Scientist: The target is an ABC transporter substrate-binding protein from Peptostreptococcaceae, possibly just one domain of it. Its sequence is: MKLKKLCSVFLLSSLILTGCSKASDGEAKEINNNVNVVSATVAATQVLDKLDATLVGIPTTKSDLPEKYKNLPEVGQAMNPDLEIVASLKPDVFIVDSMFKENVEKSMKEYNLDTFYFETGTYTQFLKSIEDLGEKINKQSEAKKLIDELEGVEQSVAEKDKKTR

The starting design, an 81-residue minibinder, is: NSSSSEENEEEAMKAAFKIVSNPGYEPSIEDFKILLKNFGNISMVRLAVEIYILIFVKDEKRKKKIEKKFDEAEEEYLKSQ

The two are predicted to dock like this:
Amino acid sequence: MKLKKLCSVFLLSSLILTGCSKASDGEAKEINNNVNVVSATVAATQVLDKLDATLVGIPTTKSDLPEKYKNLPEVGQAMNPDLEIVASLKPDVFIVDSMFKENVEKSMKEYNLDTFYFETGTYTQFLKSIEDLGEKINKQSEAKKLIDELEGVEQSVAEKDKKTR
Amino acid sequence: NSSSSEENEEEAMKAAFKIVSNPGYEPSIEDFKILLKNFGNISMVRLAVEIYILIFVKDEKRKKKIEKKFDEAEEEYLKSQ
């Protein structure tokens, strides 16, 4: 009885998936609650990967980028991104390294972009920036997981330091 | 000296980022010895290196190699004190 009922549920799931495939072809992007991100910096892009973020644009770089992002449209180098390209991608959030804020702000007056400035200063500032980014892009659980991993690294470093004293 | 300590941490984080995130560059024992000599705080330098390994280094073999080089650099640094 259980095996036959499982087969029946499977057939119904197949019919539902067929109907949903039309909805997923382009409209799924419009009906889901994903935050579409353009990242202008390598550091932020790697963090965004850890947050399982949806990217629609990436920096122009020789650095390795996560496999799932590497073929996305490139928006220029971090200190001088091409804001016309960025705007054309219609991001919900545009991410810039705080180091380049002054460079980018001069050009941004012509564009209406919701910009997040990613901070990589001290360790505490880095953790805070990850937490704020997670909140900005609705990835709070993923950000907490990453922060917990980084705090685990911090604890491992502290334990190693005690052993070498 | 709190502001001086924070400036050192920021510079160590920046230097570790350049070493760890640089594509095609294999960090050497000498890279880490220079950091340890310049900043003089082993735990701060180690933390900076390890958090960027977590973020930027996907290959477990490469992670272990970098960590081994850091451990060797730390041992040599401590012997030179």

Where does it sit?

Colleague: Against a mostly helical surface. The target offers nonpolar side chains such as V47, Y123, F126 and L150, charged ones such as D49, K50 and D161, and loops at S63 and T120 to T122. The binder faces them mainly with its first and third helices. Every structure and outcome here is computed, not measured.

Scientist: Summarise what L54F, in the binder's third helix, does to binding.

Colleague: Predicted binding is reduced. Leucine rests against target E149 and L150, and its backbone hydrogen-bonds to target K50. Phenylalanine keeps both neighbours and reaches V153, but the hydrogen bond goes. The bulkier ring may nudge the backbone out of position. We keep leucine.

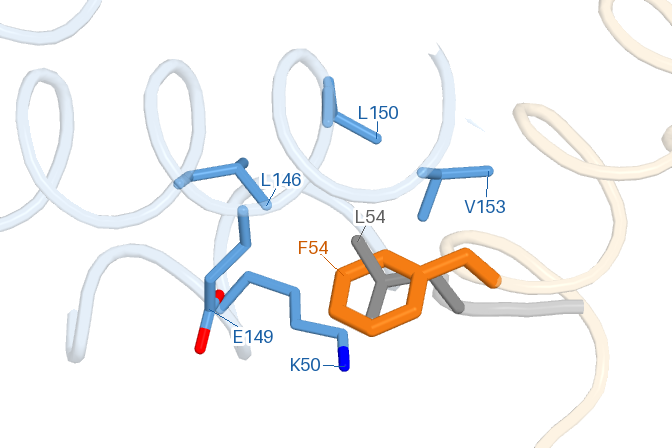
L54F near target K50, E149, L150 and V153, with the old side chain gray, the new one orange and target residues blue. Each close-up shows one of several predicted models, with close polar atoms joined by dashes; the discussion ignores those that don't recur across predictions.

Scientist: What is the expected effect of E9T, in the first helix?

Colleague: It is expected to diminish binding sharply. Glutamate lies against target T122 and hydrogen-bonds to the backbone of Y123. With threonine, the binder has no reliable placement, so the new contacts are unknown. The shorter side chain plausibly cannot reach that backbone. The swap is dropped.

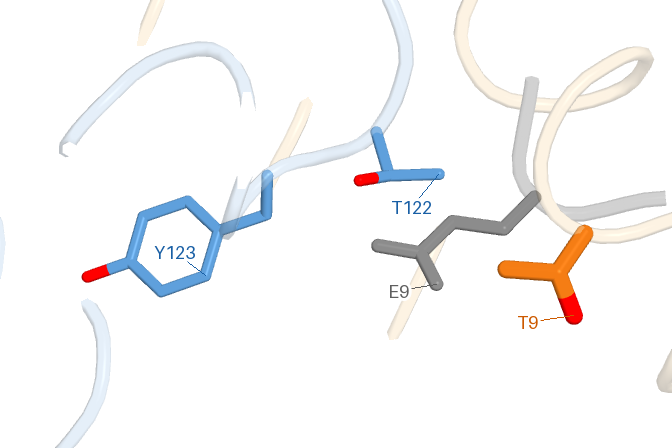
E9T laid onto the earlier design's pose, beside target T122 and Y123.

Scientist: Could E9V give the binder a tighter hold?

Colleague: No, a much looser hold is predicted, again without a trustworthy pose. Valine's side chain cannot form glutamate's hydrogen bond to target Y123. Like threonine, it is also short and branched near the backbone, which helices tolerate poorly, so either reach or helix stability could be responsible. E9 stays.

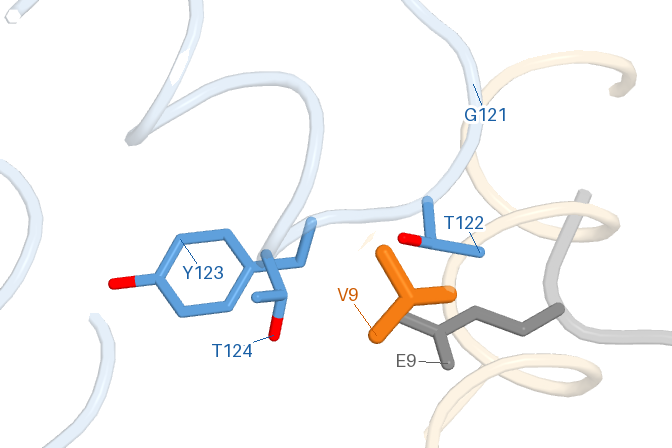
E9V laid onto the earlier design's pose, beside target G121 through T124.

Scientist: Is P23A, in the loop after that helix, predicted to strengthen or weaken binding?

Colleague: To weaken it greatly. Proline touches target S63, while the alanine design cannot be placed with any certainty. Proline's ring restricts the backbone, so it may shape this loop as well as supplying a contact. We retain it.

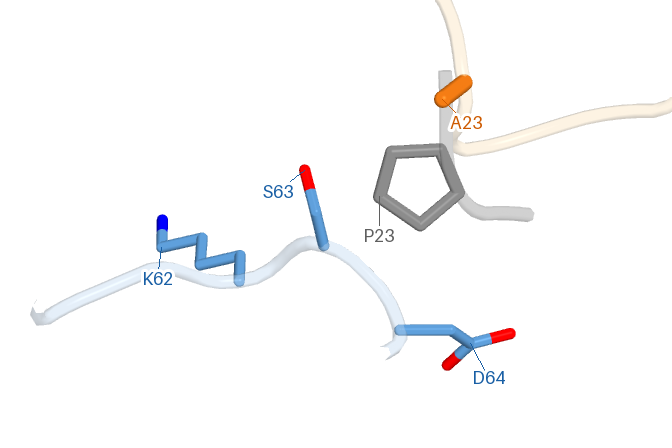
P23A laid onto the earlier design's pose, near target K62, S63 and D64.

Scientist: Would you keep or drop S43A, in the third helix?

Colleague: Keep it; predicted binding improves. Serine hydrogen-bonds to target D161, whereas alanine simply sits against that residue. An exposed hydrogen bond competes with water and may be worth little, and alanine favors a helix more than serine does, which could explain the gain. This becomes the working design.

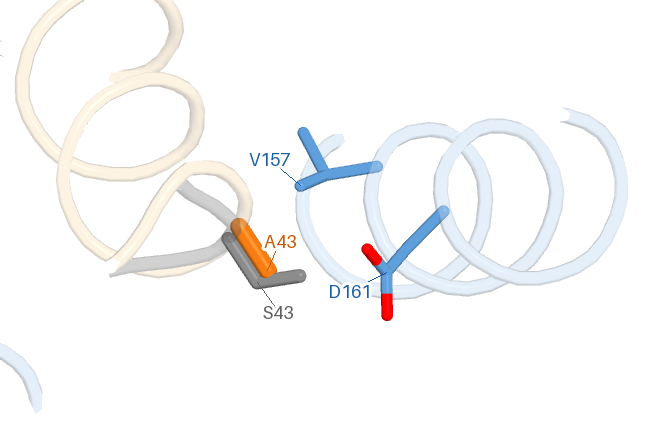
S43A beside target V157 and D161.

Scientist: What is the binding consequence of M13F, in the first helix?

Colleague: Enhanced binding, by prediction. In the working design, methionine only grazes target G121, T122 and Y123. Phenylalanine settles against T122 and Y123, probably because a broad, rigid ring covers that surface better.

Its neighbours rearrange too. Binder E9 loses its contact with T122 and its hydrogen bond to the Y123 backbone. Binder E10 takes over that bond and adds one to target T124, while binder K14 replaces E10 against G121. M13F joins S43A in the working design.

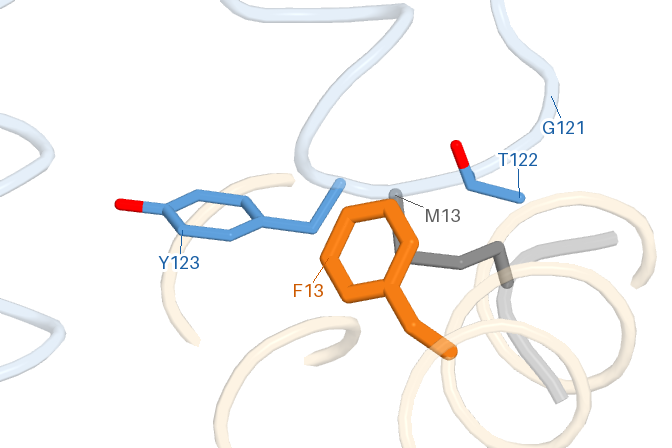
M13F beside target G121, T122 and Y123.

Scientist: A short answer on I42V, in the third helix: what should we expect?

Colleague: Essentially no effect on predicted binding. Neither isoleucine nor valine makes a lasting contact with the target, and trimming a methyl group leaves the position nonpolar. The working design keeps I42.

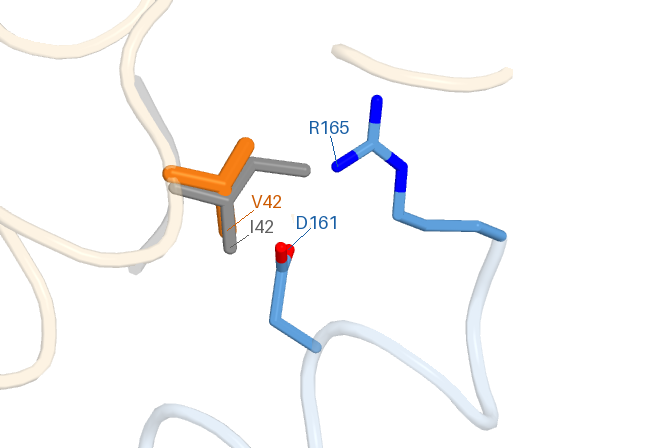
I42V with target D161 and R165.

Scientist: Could D31E, in the second helix, tighten the hold?

Colleague: No, the modelled hold stays similar. Both residues are acidic, and neither engages the target. Elsewhere, binder G24 loses a backbone hydrogen bond to target S63, binder I55 leaves target L150, and binder K58 moves away from the like-charged target K50. Those shifts have little net effect, and D31 stays.

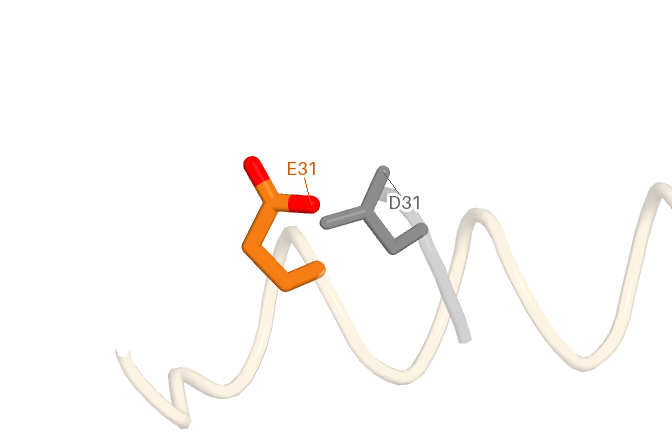
D31E, with no target residue close enough to draw.

Scientist: Does F39Q, in the same helix, strengthen or weaken binding?

Colleague: Neither; predicted binding stays about the same. Trading an aromatic ring for a polar amide is a big chemical change, but neither side chain is in regular contact with the target, which probably explains the indifference. We leave F39 alone.

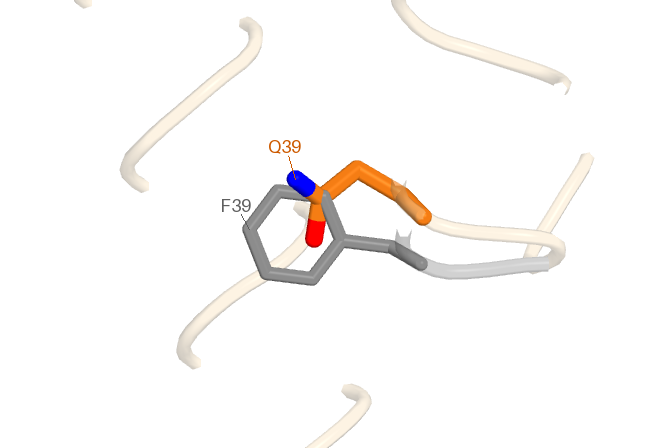
F39Q, with no target residue near enough to show.

Scientist: Keep or drop S21L, toward the end of the first helix?

Colleague: Keep it; computed binding improves. Serine makes no consistent contact, while leucine reaches target T120. Threonine carries a methyl group as well as a hydroxyl, so a longer nonpolar side chain can plausibly bury some surface there. The working design now carries S43A, M13F and S21L.

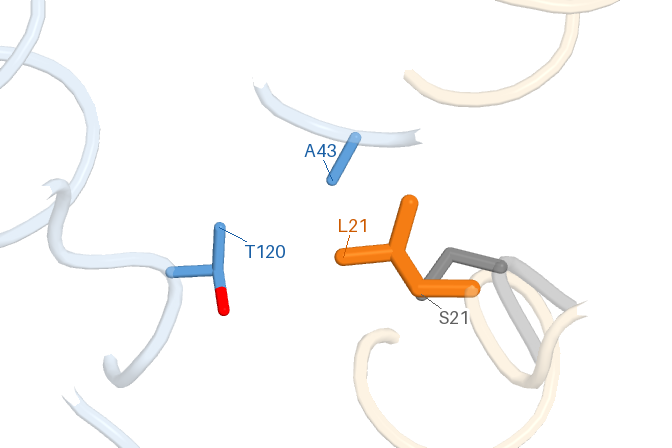
S21L near target A43 and T120.

Scientist: Summarise the consequence of E74S, in the fourth helix.

Colleague: Greatly reduced binding is predicted. Neither residue holds a contact with the target, yet binder E10 loses its hydrogen bonds to target Y123 and T124, and binder A43 parts from target D161. The effect looks indirect, perhaps through the binder's own fold. We keep E74.

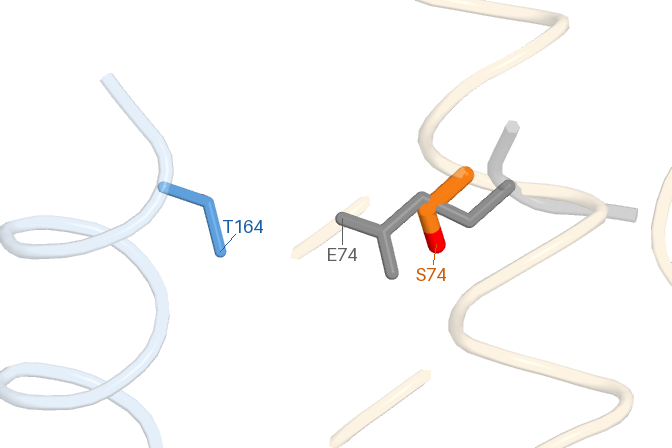
E74S with target T164.

Scientist: What is the expected effect of I42E, back in the third helix?

Colleague: It is expected to diminish binding substantially. Glutamate, like isoleucine, forms no persistent target contact. Binder L54 gains target L150, but E10 loses its bond to the target's Y123 backbone, and binder K14 and L21 leave target T122 and T120. Since valine is tolerated, the charge may be the trouble, either disturbing the binder's core or repelling nearby target D161. I42 stays.

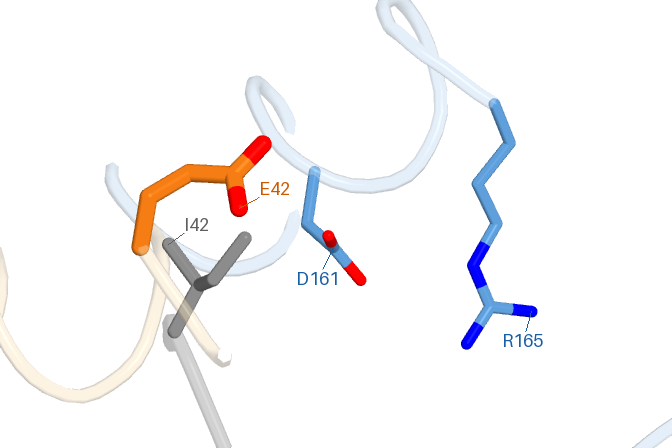
I42E with target D161 and R165.

Scientist: Could E74A, in the fourth helix, give a tighter hold?

Colleague: No, the computed hold is far looser. Alanine doesn't engage the target either. Binder R46 gains a salt bridge to target D161 and binder E50 meets target V153, but binder L21, I51 and I55 lose target T120, F126 and L150, respectively. Alanine suits helices, so helix preference alone cannot account for both swaps here. Glutamate's length or charge may matter, though the contacts don't show how. It stays.

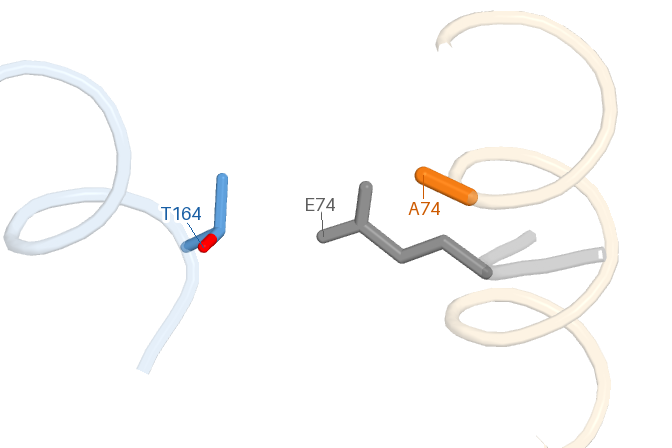
E74A with target T164.

Scientist: Is F13L, in the first helix, predicted to strengthen or weaken binding?

Colleague: To weaken it markedly. Phenylalanine covers target T122 and Y123, while leucine touches only Y123. Binder K14 loses target G121 and T122, and E10 loses its bond to the Y123 backbone, although binder L54 gains target L150. With methionine also faring worse than phenylalanine, the ring's shape seems to matter beyond being nonpolar. F13 stays.

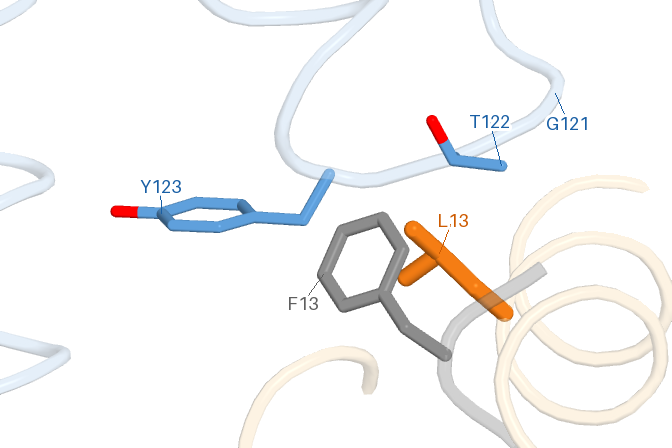
F13L beside target G121, T122 and Y123.

Scientist: Would you keep or drop I51V, in the third helix?

Colleague: Either way; predicted binding hardly shifts. Valine meets the same target residues as isoleucine: Y123, F126 and L150. Binder L54 gains L150, and E10 again loses its bond to the Y123 backbone, which suggests that loss alone doesn't explain the earlier large drops. The working design keeps I51.

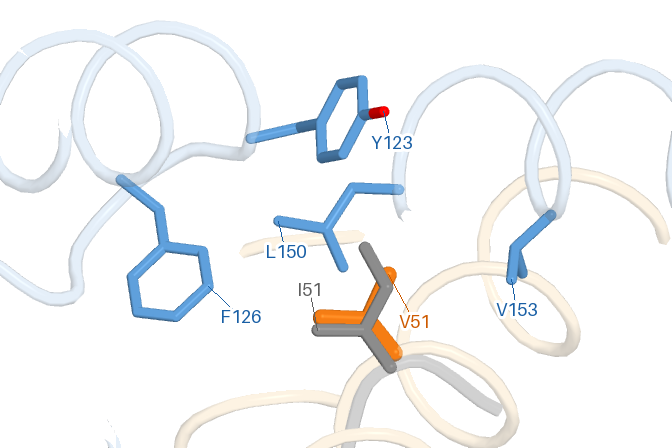
I51V among target Y123, F126, L150 and V153.

Scientist: Which design comes out best overall?

Colleague: The one carrying M13F, S21L and S43A. It is predicted to bind far better than the start, with a confidently modelled interface. Its sequence is: NSSSSEENEEEAFKAAFKIVLNPGYEPSIEDFKILLKNFGNIAMVRLAVEIYILIFVKDEKRKKKIEKKFDEAEEEYLKSQ

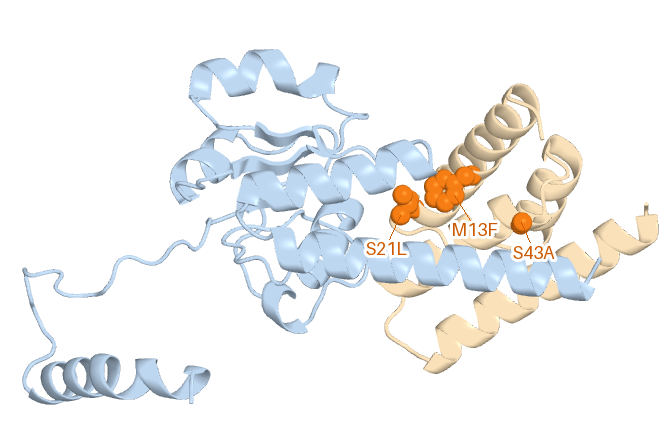
The whole final complex, with the target pale blue, the binder pale orange and side chains that differ from the start as orange spheres.

Scientist: So what does this target want from a binder?

Colleague: The predictions favor nonpolar coverage from two helices. In the first, that means an aromatic ring at 13 against target T122 and Y123, leucine at 21 against T120, and F17 against T120 and F126. Beside them, binder E10 supplies hydrogen bonds to target Y123 and T124.

In the third, binder L47, I51, I55 and F56 cover the surface running from target A43 and V47 to Y123, F126 and L150, and binder K58 pairs with target D49. Of those, only 51 is varied, and it accepts valine too. The predictions prefer leucine to phenylalanine at 54, and alanine to serine at 43.

They argue against removing proline 23, putting glutamate at 42, or shortening E74, even though the latter two positions make no lasting target contact. Short, branched residues at 9 also fare badly, at least before M13F rearranges that region. The swaps at 31 and 39 make little predicted difference.